# Reshaping a minibinder against a SLOG family protein

The target was a SLOG family protein from Frankiaceae.

Target sequence: MDLTPATVPLIRAAFREALAAHAPEGLTGVSCIAAGADSIFAEVVLELGGDLEVILPAADYREHKVKPDHAELFDSLVRRAARVWVMPHDVSNRAAYEAANEALLDSVDLLLAVWDGRAPADRGGTAAVIEDARSRKLDIKIIWPDDAKRISHSQP

Starting binder: GVFFVRLRGADDDEEDDDEEIERLIAASEEALAELERLPGVSRRTARTFRRQYEDVKRERDRRGLRVALGFLRPYLRQRRRRLRQ

Co-folded model of the target and the binder:
């Protein structure tokens, strides 16, 4: 989902609400620090006192996938990460991303889905990962539909 | 988007015995040796991943070792299939 400046604080609050109860147990967020919601997630994990682990799907990720206007935030979050993984791929392509998602689904306990739930997800995106997570019996928390007050249909 | 969360059980790490850690290390060393020999990833990329693995090995971090092996296995399975063709 694309984020607008007005949406950012709503997503941040939703992440806080979803994650706060887990912080005393030991919370690790795993992220590739993409611009937008992925970075907000990483920031909230750190804010709650959790550990951030960064996963780069391939060795060329920083150079080829991190735009100049995101680079400062990306580098800042990487420096704060408890661990950085560069997966054994030279090039960021579909295969690298798919391998990263598969490995992550094998290594995590909870999946948060930021998804409005009203339209079918694209076939390669959120819905496919959620379906895989369900088959693995992971706990899944849907964020967007649980906060209808924050999903106001503001008039453009 | 989807966001991945790992939750530490209160007693997971301290009750893991050395046997599981040693199994994970042995499997990872075998997988890394294969990664380092096979074409398809540069020596630099393979060396970077080995360095990351060596950190979790040194710490005897069971979850970190599982993560490292989980990153290696799907890649090697795909490479083995391609090399057989």
């Amino acid at each position: 989902m694309d984020l607008t400046p007005a949406t950012v604080p709503l997503i941040r609050a939703a992440f806080r609400e979803a994650l706060a109860a887990h912080a005393p147990e030991g919370l690790t967020g795993v992220s590739c620090i993409a611009a937008g919601a992925d970075s907000i997630f990483a920031e909230v994990v750190l804010e709650l006192g959790g550990d951030l682990e960064v996963i780069l799907p391939a060795a060329d990720y920083r150079e080829h996938k991190v735009k100049p206007d995101h680079a400062e935030l990306f580098d800042s979050l990487v420096r704060r990460a408890a661990r950085v993984w560069v997966m054994p791929h030279d090039v960021s392509n579909r295969a690298a991303y798919e391998a990263a998602n598969e490995a992550l689904l094998d290594s995590v306990d909870l999946l948060l889905a930021v998804w409005d739930g009203r339209a079918p997800a694209d076939r390669g995106g959120t819905a496919a990962v959620i379906e895989d997570a369900r088959s693995r019996k992971l706990d899944i928390k849907i964020i967007w539909p649980d906060d209808a007050k924050r999903i106001s249909h503001s008039q453009p | 988007g989807v966001f991945f969360v790992r939750l530490r059980g209160a007693d997971d790490d301290e009750e893991d015995d050395d046997e599981e850690i040693e199994r994970l290390i042995a499997a990872s060393e075998e997988a890394l040796a294969e990664l380092e020999r096979l074409p398809g990833v540069s020596r630099r990329t393979a060396r970077t991943f080995r360095r990351q693995y060596e950190d979790v090995k040194r710490e005897r971090d069971r979850r970190g070792l599982r993560v490292a092996l989980g990153f290696l296995r799907p890649y090697l399975r795909q490479r083995r299939r391609r090399l057989r063709q």

All structures and binding outcomes described here were predicted by computation, not measured.

## Trial 1: F4M, L7E, T45S

The starting design was the first parent. On its strand, F4 lay against target L104, L105, V108 and L111, and L7 against H22 and D109. In helix 2, T45 touched target P88 and D90.

Predicted binding was greatly reduced. M4 kept the same neighbors, but E7 lost target H22 and S45 lost P88. E7 also put a negative charge beside target D109, a likely source of repulsion.

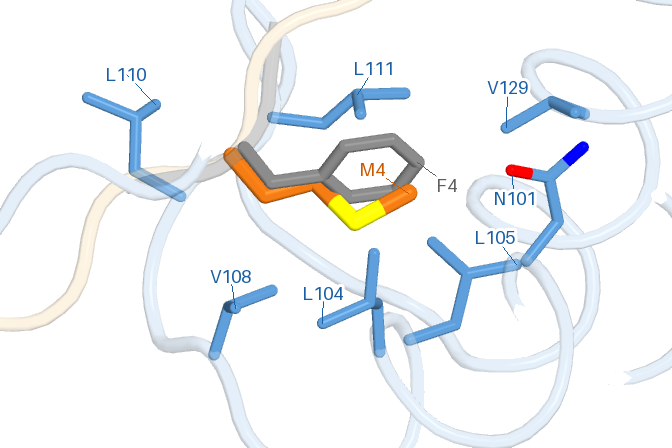
F4M near target L104, L105, V108 and L111, with the old side chain gray, the new one orange and target residues blue. Dashes in these pictures mark polar contacts in a single prediction; the text goes by what most predictions agree on, which may be fewer bonds.

## Trial 2: F3I, Q52L, A68V

Binder F3 sat among target F15, A37, D38, F41, L112 and V114. Binder Q52 and A68 both touched target W85, and Q52 hydrogen-bonded to the V86 backbone.

This variant was predicted to bind much worse. The I3 side chain reached only target F15 and F41, L52 shifted to M87, and V68 stayed on W85. Leucine cannot make glutamine's hydrogen bond, which may explain part of the loss.

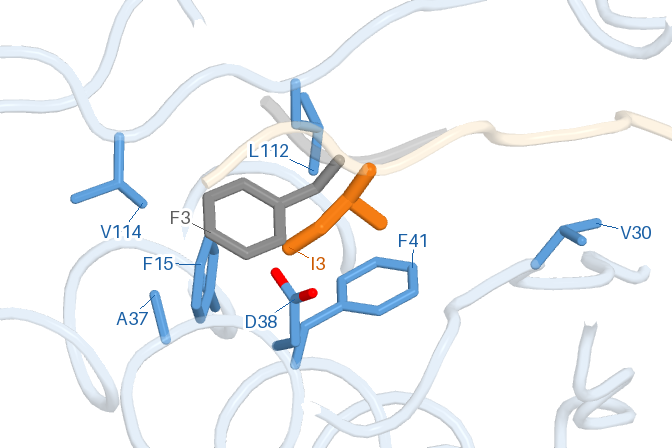
F3I among target F15, D38, F41 and L112.

## Trial 3: G1F, V56Y

At the tip of the binder's strand, G1 bonded through its backbone to target V114 and T126. In helix 2, V56 rested against target R83 and W85.

The pair sharply reduced predicted binding. Both aromatics kept those contacts, and F1 added target M1, while binder R77 lost a salt bridge to target E102. These small shifts do not explain so large a drop.

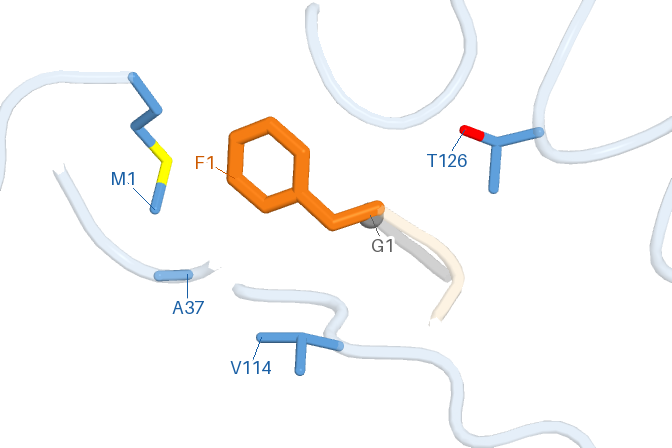
G1F beside target M1, V114 and T126.

## Trial 4: G1W, F3M, L7D

All three replacements fell on the binder's strand, where G1 paired with target V114, F3 occupied the pocket around F41, and L7 touched H22 and D109.

Predicted binding was reduced. W1 spread over the target's N-terminus, but M3 lost target A37 and V114, and D7 lost H22. The added surface apparently did not offset the thinner packing along the strand.

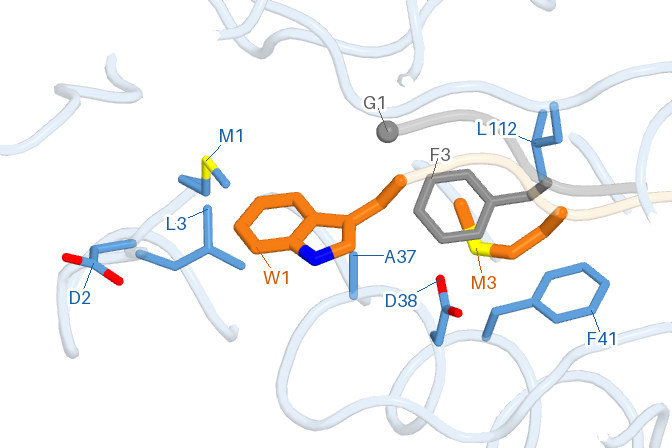
F3M and G1W near target M1, L3, D38 and F41.

## Trial 5: R8G, S42D

Two binder loop residues changed: R8, which lay against target G26, and S42, which hydrogen-bonded to target D90.

The design was predicted to bind worse. G8 kept only its backbone bond, D42 had no stable partner, and binder T45 also let go of target D90. The two aspartates may have repelled each other.

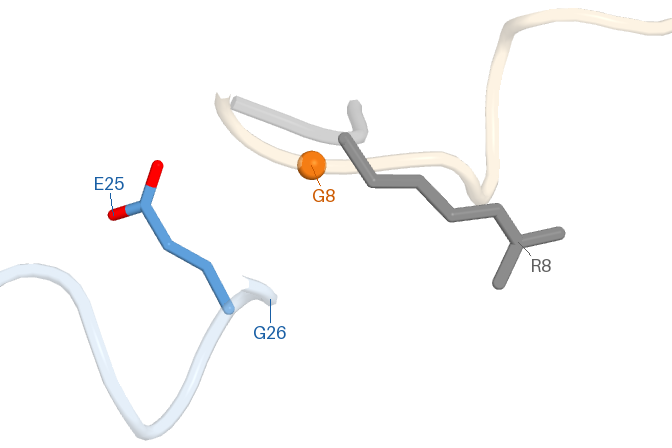
R8G beside target E25 and G26.

## Trial 6: F4I, R6K, E59Y, P74L

Binder F4 occupied the target's leucine-rich patch, while R6 bonded to target E53 and S107. Binder E59 formed a salt bridge with target R83, and P74 touched target E102.

Together the replacements reduced predicted binding. I4 gained target N101 but lost L105 and L111, Y59 had no lasting contact, and L74 moved to A99. K6 kept only its backbone pairing, suggesting that charge alone could not substitute for arginine's branched, hydrogen-bonding tip.

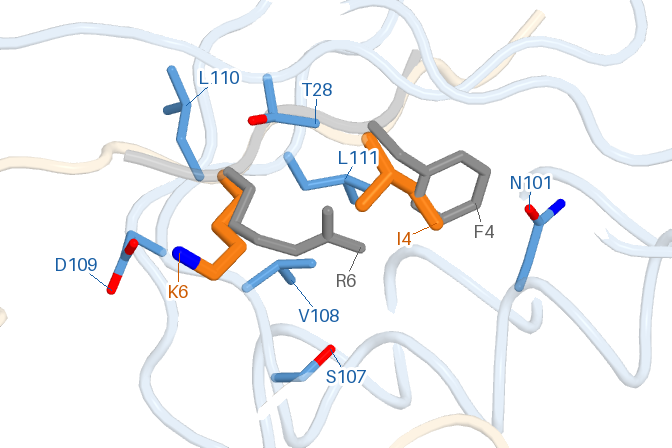
F4I and R6K near target T28, N101, S107 and L111.

## Trial 7: F3M, R6Y, Q52V

In the parent, F3 filled the pocket around target F41, R6 engaged target E53 and S107, and Q52 bonded to the backbone of target V86.

Predicted binding fell steeply. M3 reached less of the pocket, Y6 lay across target T28, V30, S107 and V108, and V52 touched only W85. Exchanging specific polar bonds for surface contact probably contributed.

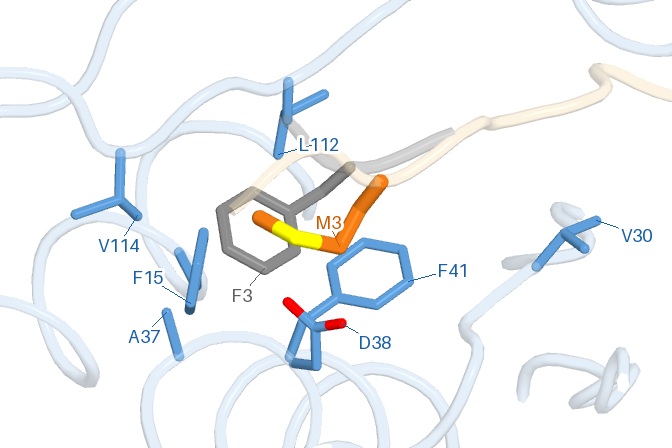
F3M among target F15, D38, F41 and L112.

## Trial 8: V41H, T45M, G70I

Binder V41 only grazed the target's P88–D90 loop, where T45 made a hydrogen bond to D90. In helix 3, G70 scarcely reached target A103.

The result was worse predicted binding. H41 remained peripheral, M45 touched target A59 and P88, and I70 met A103, D106 and S107. The bond from position 45 to target D90 disappeared without a substitute, a possible cost, though the contacts give no clear cause.

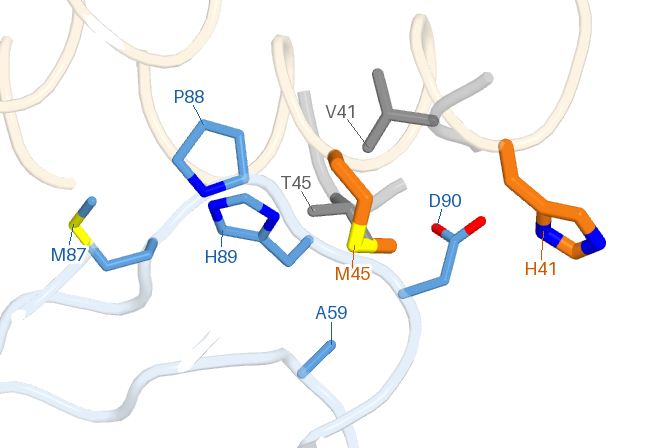
T45M and V41H near target A59, P88 and D90.

## Trial 9: G1R, V41R, V56D

Binder G1 bonded to target V114 and T126, V41 skimmed the target's P88 loop, and V56 leaned on target R83 and W85.

Predicted binding was reduced, despite new salt bridges from R1 to target D38 and from D56 to target R83. R41 made little contact. Lost interactions with target W85, T126 and D90 may have outweighed the charge pairs, which must shed water to form.

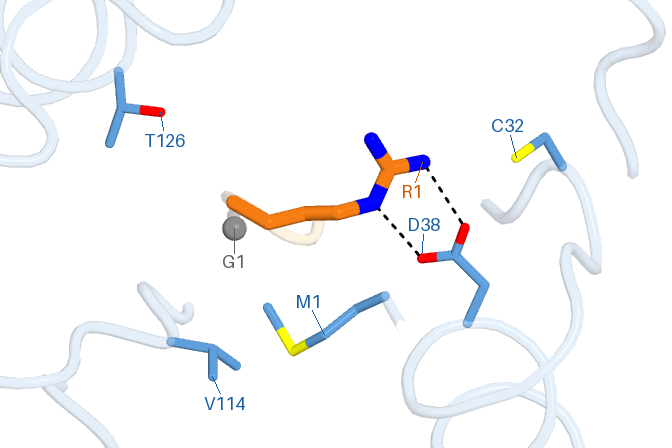
G1R beside target D38, V114 and T126.

## Trial 10: F71M, R79Q

Both replacements were in binder helix 3. F71 touched target I55, W85, M87 and A103, whereas R79 had no persistent partner.

Predicted binding improved, and this design replaced the starting one as the parent. M71 kept all those neighbors but A103, and Q79 stayed off the interface. Flexible methionine may have fitted more easily than a rigid ring, but the contacts do not establish which replacement helped.

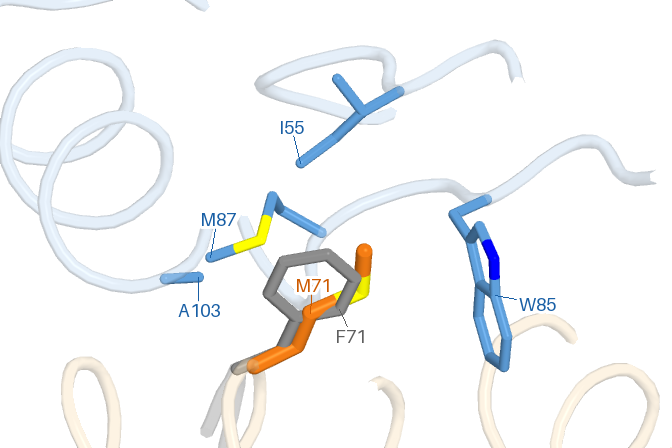
F71M among target I55, W85, M87 and A103.

## Trial 11: F3N, L7F, G64L, A68I

Binder F3 sat in a largely hydrophobic pocket that included target D38, and L7 touched target H22 and D109. In helix 3, A68 contacted target W85, which G64 only brushed.

The combination was predicted to bind better and became the parent. N3 hydrogen-bonded to target S31 and D38, F7 added L110, and L64 and I68 both met W85. Satisfying the pocket's polar groups and extending hydrophobic contact elsewhere could each have helped.

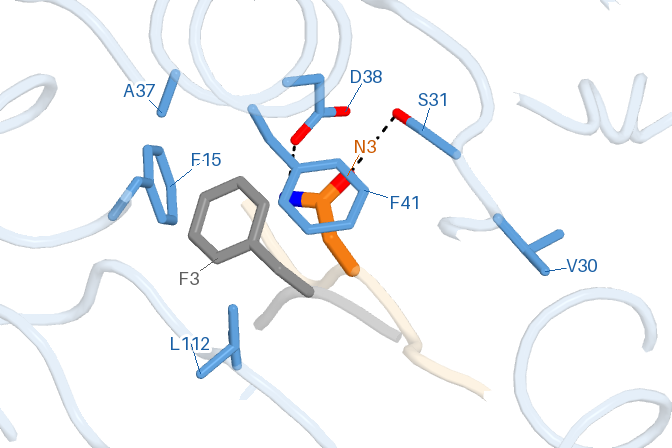
F3N among target S31, D38, F41 and L112.

## Trial 12: N3L, R6N

On the parent's strand, N3 bonded to target S31 and D38, and R6 to target E53 and the S107 backbone.

These replacements reduced predicted binding. L3 touched target F15, D38 and F41 without side-chain hydrogen bonds. N6 bonded to the target backbone at S107 and D109, but the E53 salt bridge vanished, as did that between binder R63 and target D109. The polar losses were the likely cost.

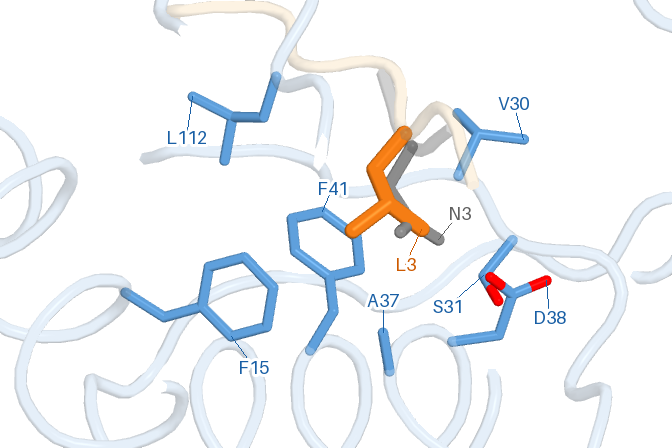
N3L among target F15, S31, D38 and F41.

## Trial 13: G1S, T45A, F49L

Binder G1 paired with the backbone of target V114. In helix 2, T45 and F49 touched target P88, with T45 also bonding to D90.

Predicted binding improved, and all three replacements were carried forward. S1 added a hydrogen bond to target D38, while A45 and L49 stayed on P88. Although A45 could not bond to target D90, binder R44 now engaged both D90 and the P88 backbone. The smaller side chains perhaps let that arginine settle against the loop.

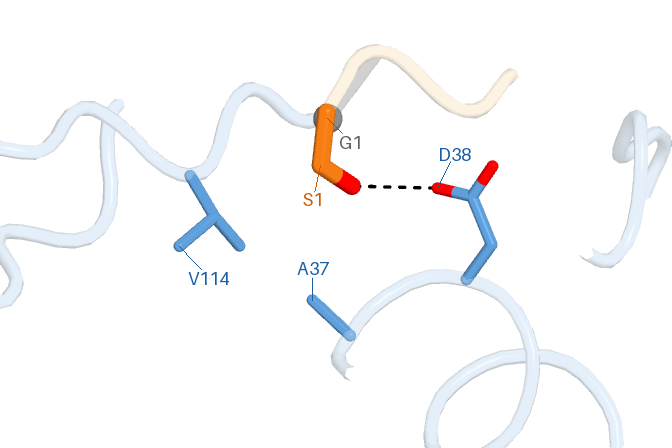
G1S beside target A37, D38 and V114.

## Trial 14: R44E, L49F

Binder R44 held the target loop through P88 and D90, and L49 rested on P88.

The variant was predicted to bind worse. F49 still touched target P88, but E44 disengaged and binder A45 lost its contact there. Reversing the charge that faced target D90 seems the likeliest cause.

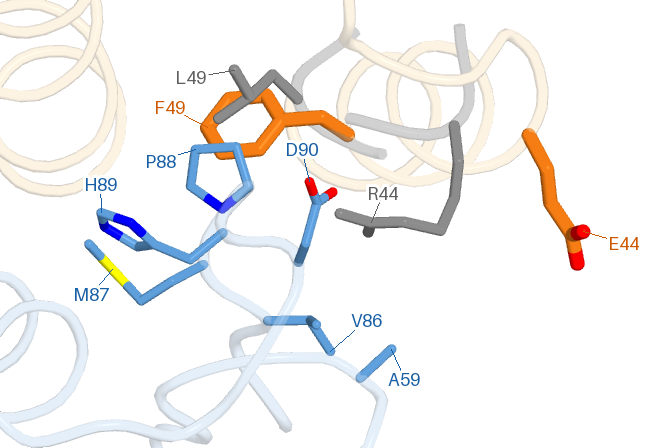
R44E and L49F near target P88, H89 and D90.

## Trial 15: N3Q, R6M, D55N, R63K

Binder N3 bonded to target S31 and D38, while D55 hardly met target R83. Binder R6 and R63 formed salt bridges with target E53 and D109, respectively, and both bonded to S107.

Predicted binding was reduced. Q3 kept target D38 but lost S31, M6 lost E53 and S107, and K63 retained only D109. N55 had no stable partner. The sparser polar network probably mattered.

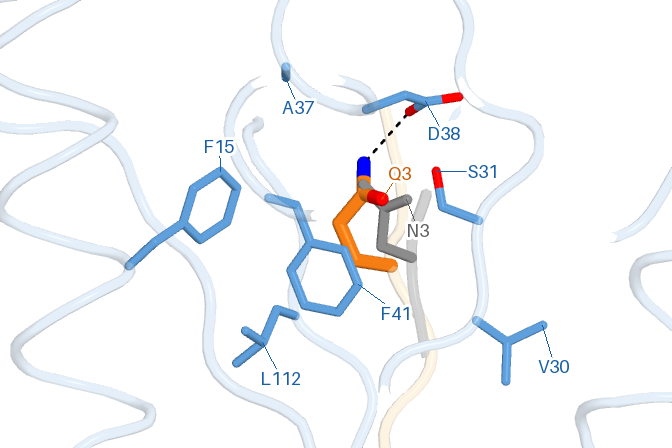
N3Q among target F15, S31, D38 and F41.

## Trial 16: F4L, R44Y, V56E

In the parent, F4 spanned the target's leucine-rich patch out to N101 and V129. Binder R44 held target P88 and D90, and V56 touched target W85.

Much worse binding was predicted. L4 fell short of target N101 and V129, and Y44 merely grazed V86. E56 paired with target R83 as binder E59 released it, so the new salt bridge probably offered little compensation.

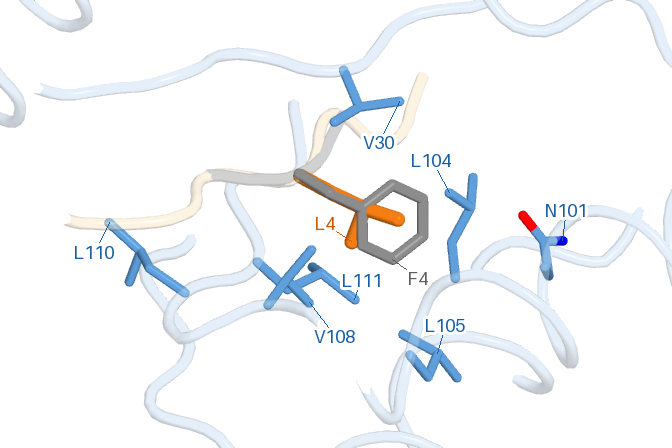
F4L near target N101, L104, L105 and L111.

## Trial 17: R63H, V67Q

In binder helix 3, R63 bonded to target S107 and D109, and V67 lay against target W85 and L104.

The pair reduced predicted binding. Q67 kept target W85 and exchanged L104 for a hydrogen bond to S107. H63 lost both partners, plausibly because histidine is shorter than arginine and mostly uncharged.

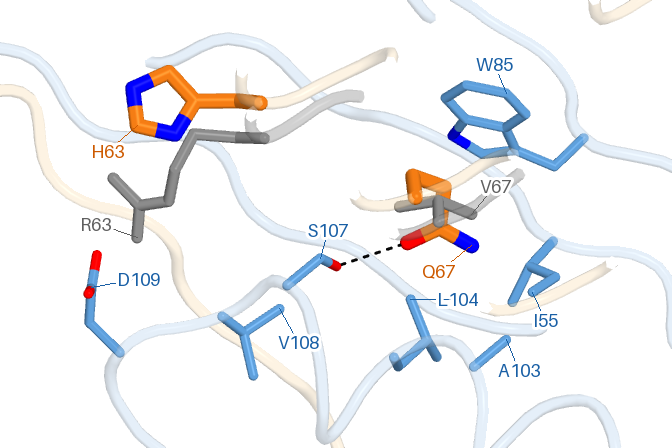
V67Q and R63H near target W85, L104, S107 and D109.

## Trial 18: S1I, N3Q, A45M, I68F

Binder S1 and N3 both bonded to target D38, with N3 also reaching S31. Binder A45 touched target P88, and I68 touched W85.

Predicted binding was greatly reduced, even though Q3 preserved the pocket's hydrogen bonds. I1 lost target D38, and F68 only skimmed W85. M45 reached target H89, but binder R44 lost its hold on that loop, possibly crowded out by the methionine.

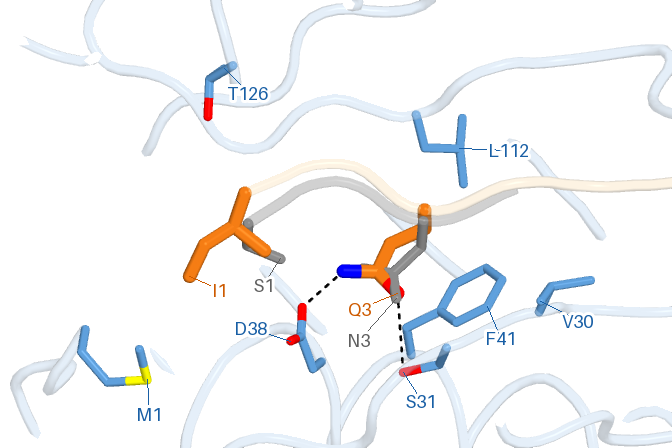
N3Q and S1I near target M1, S31, D38 and F41.

## The final design

The best design came from trial 13 and carried G1S, F3N, L7F, T45A, F49L, G64L, A68I, F71M and R79Q. It was predicted to bind far better than the start, with a confidently modelled interface.

Final binder: SVNFVRFRGADDDEEDDDEEIERLIAASEEALAELERLPGVSRRAARTLRRQYEDVKRERDRRLLRVILGMLRPYLRQQRRRLRQ

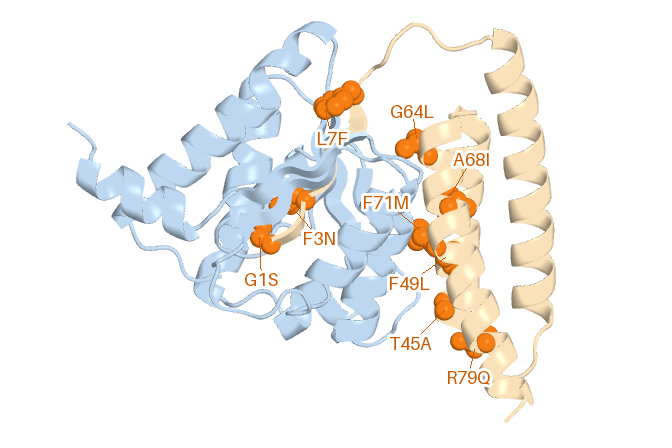
The final complex, with the target pale blue, the binder pale orange and side chains that differ from the start as orange spheres.

## What this target wants from a binder

Every trial combined replacements, so preferences at single positions are inferences. The predictions favor a binder strand paired with target backbone on both sides, along G26–V30 and D109–V114. Its side chains divide the work: small, polar S1 and N3 bond to target D38, hydrophobic V2, F4, V5 and F7 supply packing, and R6 reaches target E53 and S107.

On the binder's helices, the predictions favor aliphatic V56, L64, V67 and I68 around target W85, flexible M71 against M87, and compact A45 and L49 beside P88. Binder Q52 bonds to the target backbone, while R44, E59 and R63 complement the charges of target D90, R83 and D109.

The predictions argue against bulky residues at binder position 1, acids at positions 7, 42 and 44, smaller side chains in place of F4, and giving up the arginines at 6, 44 and 63. Extra contact was not enough by itself: many variants gained neighbors while losing polar bonds and were predicted to bind worse.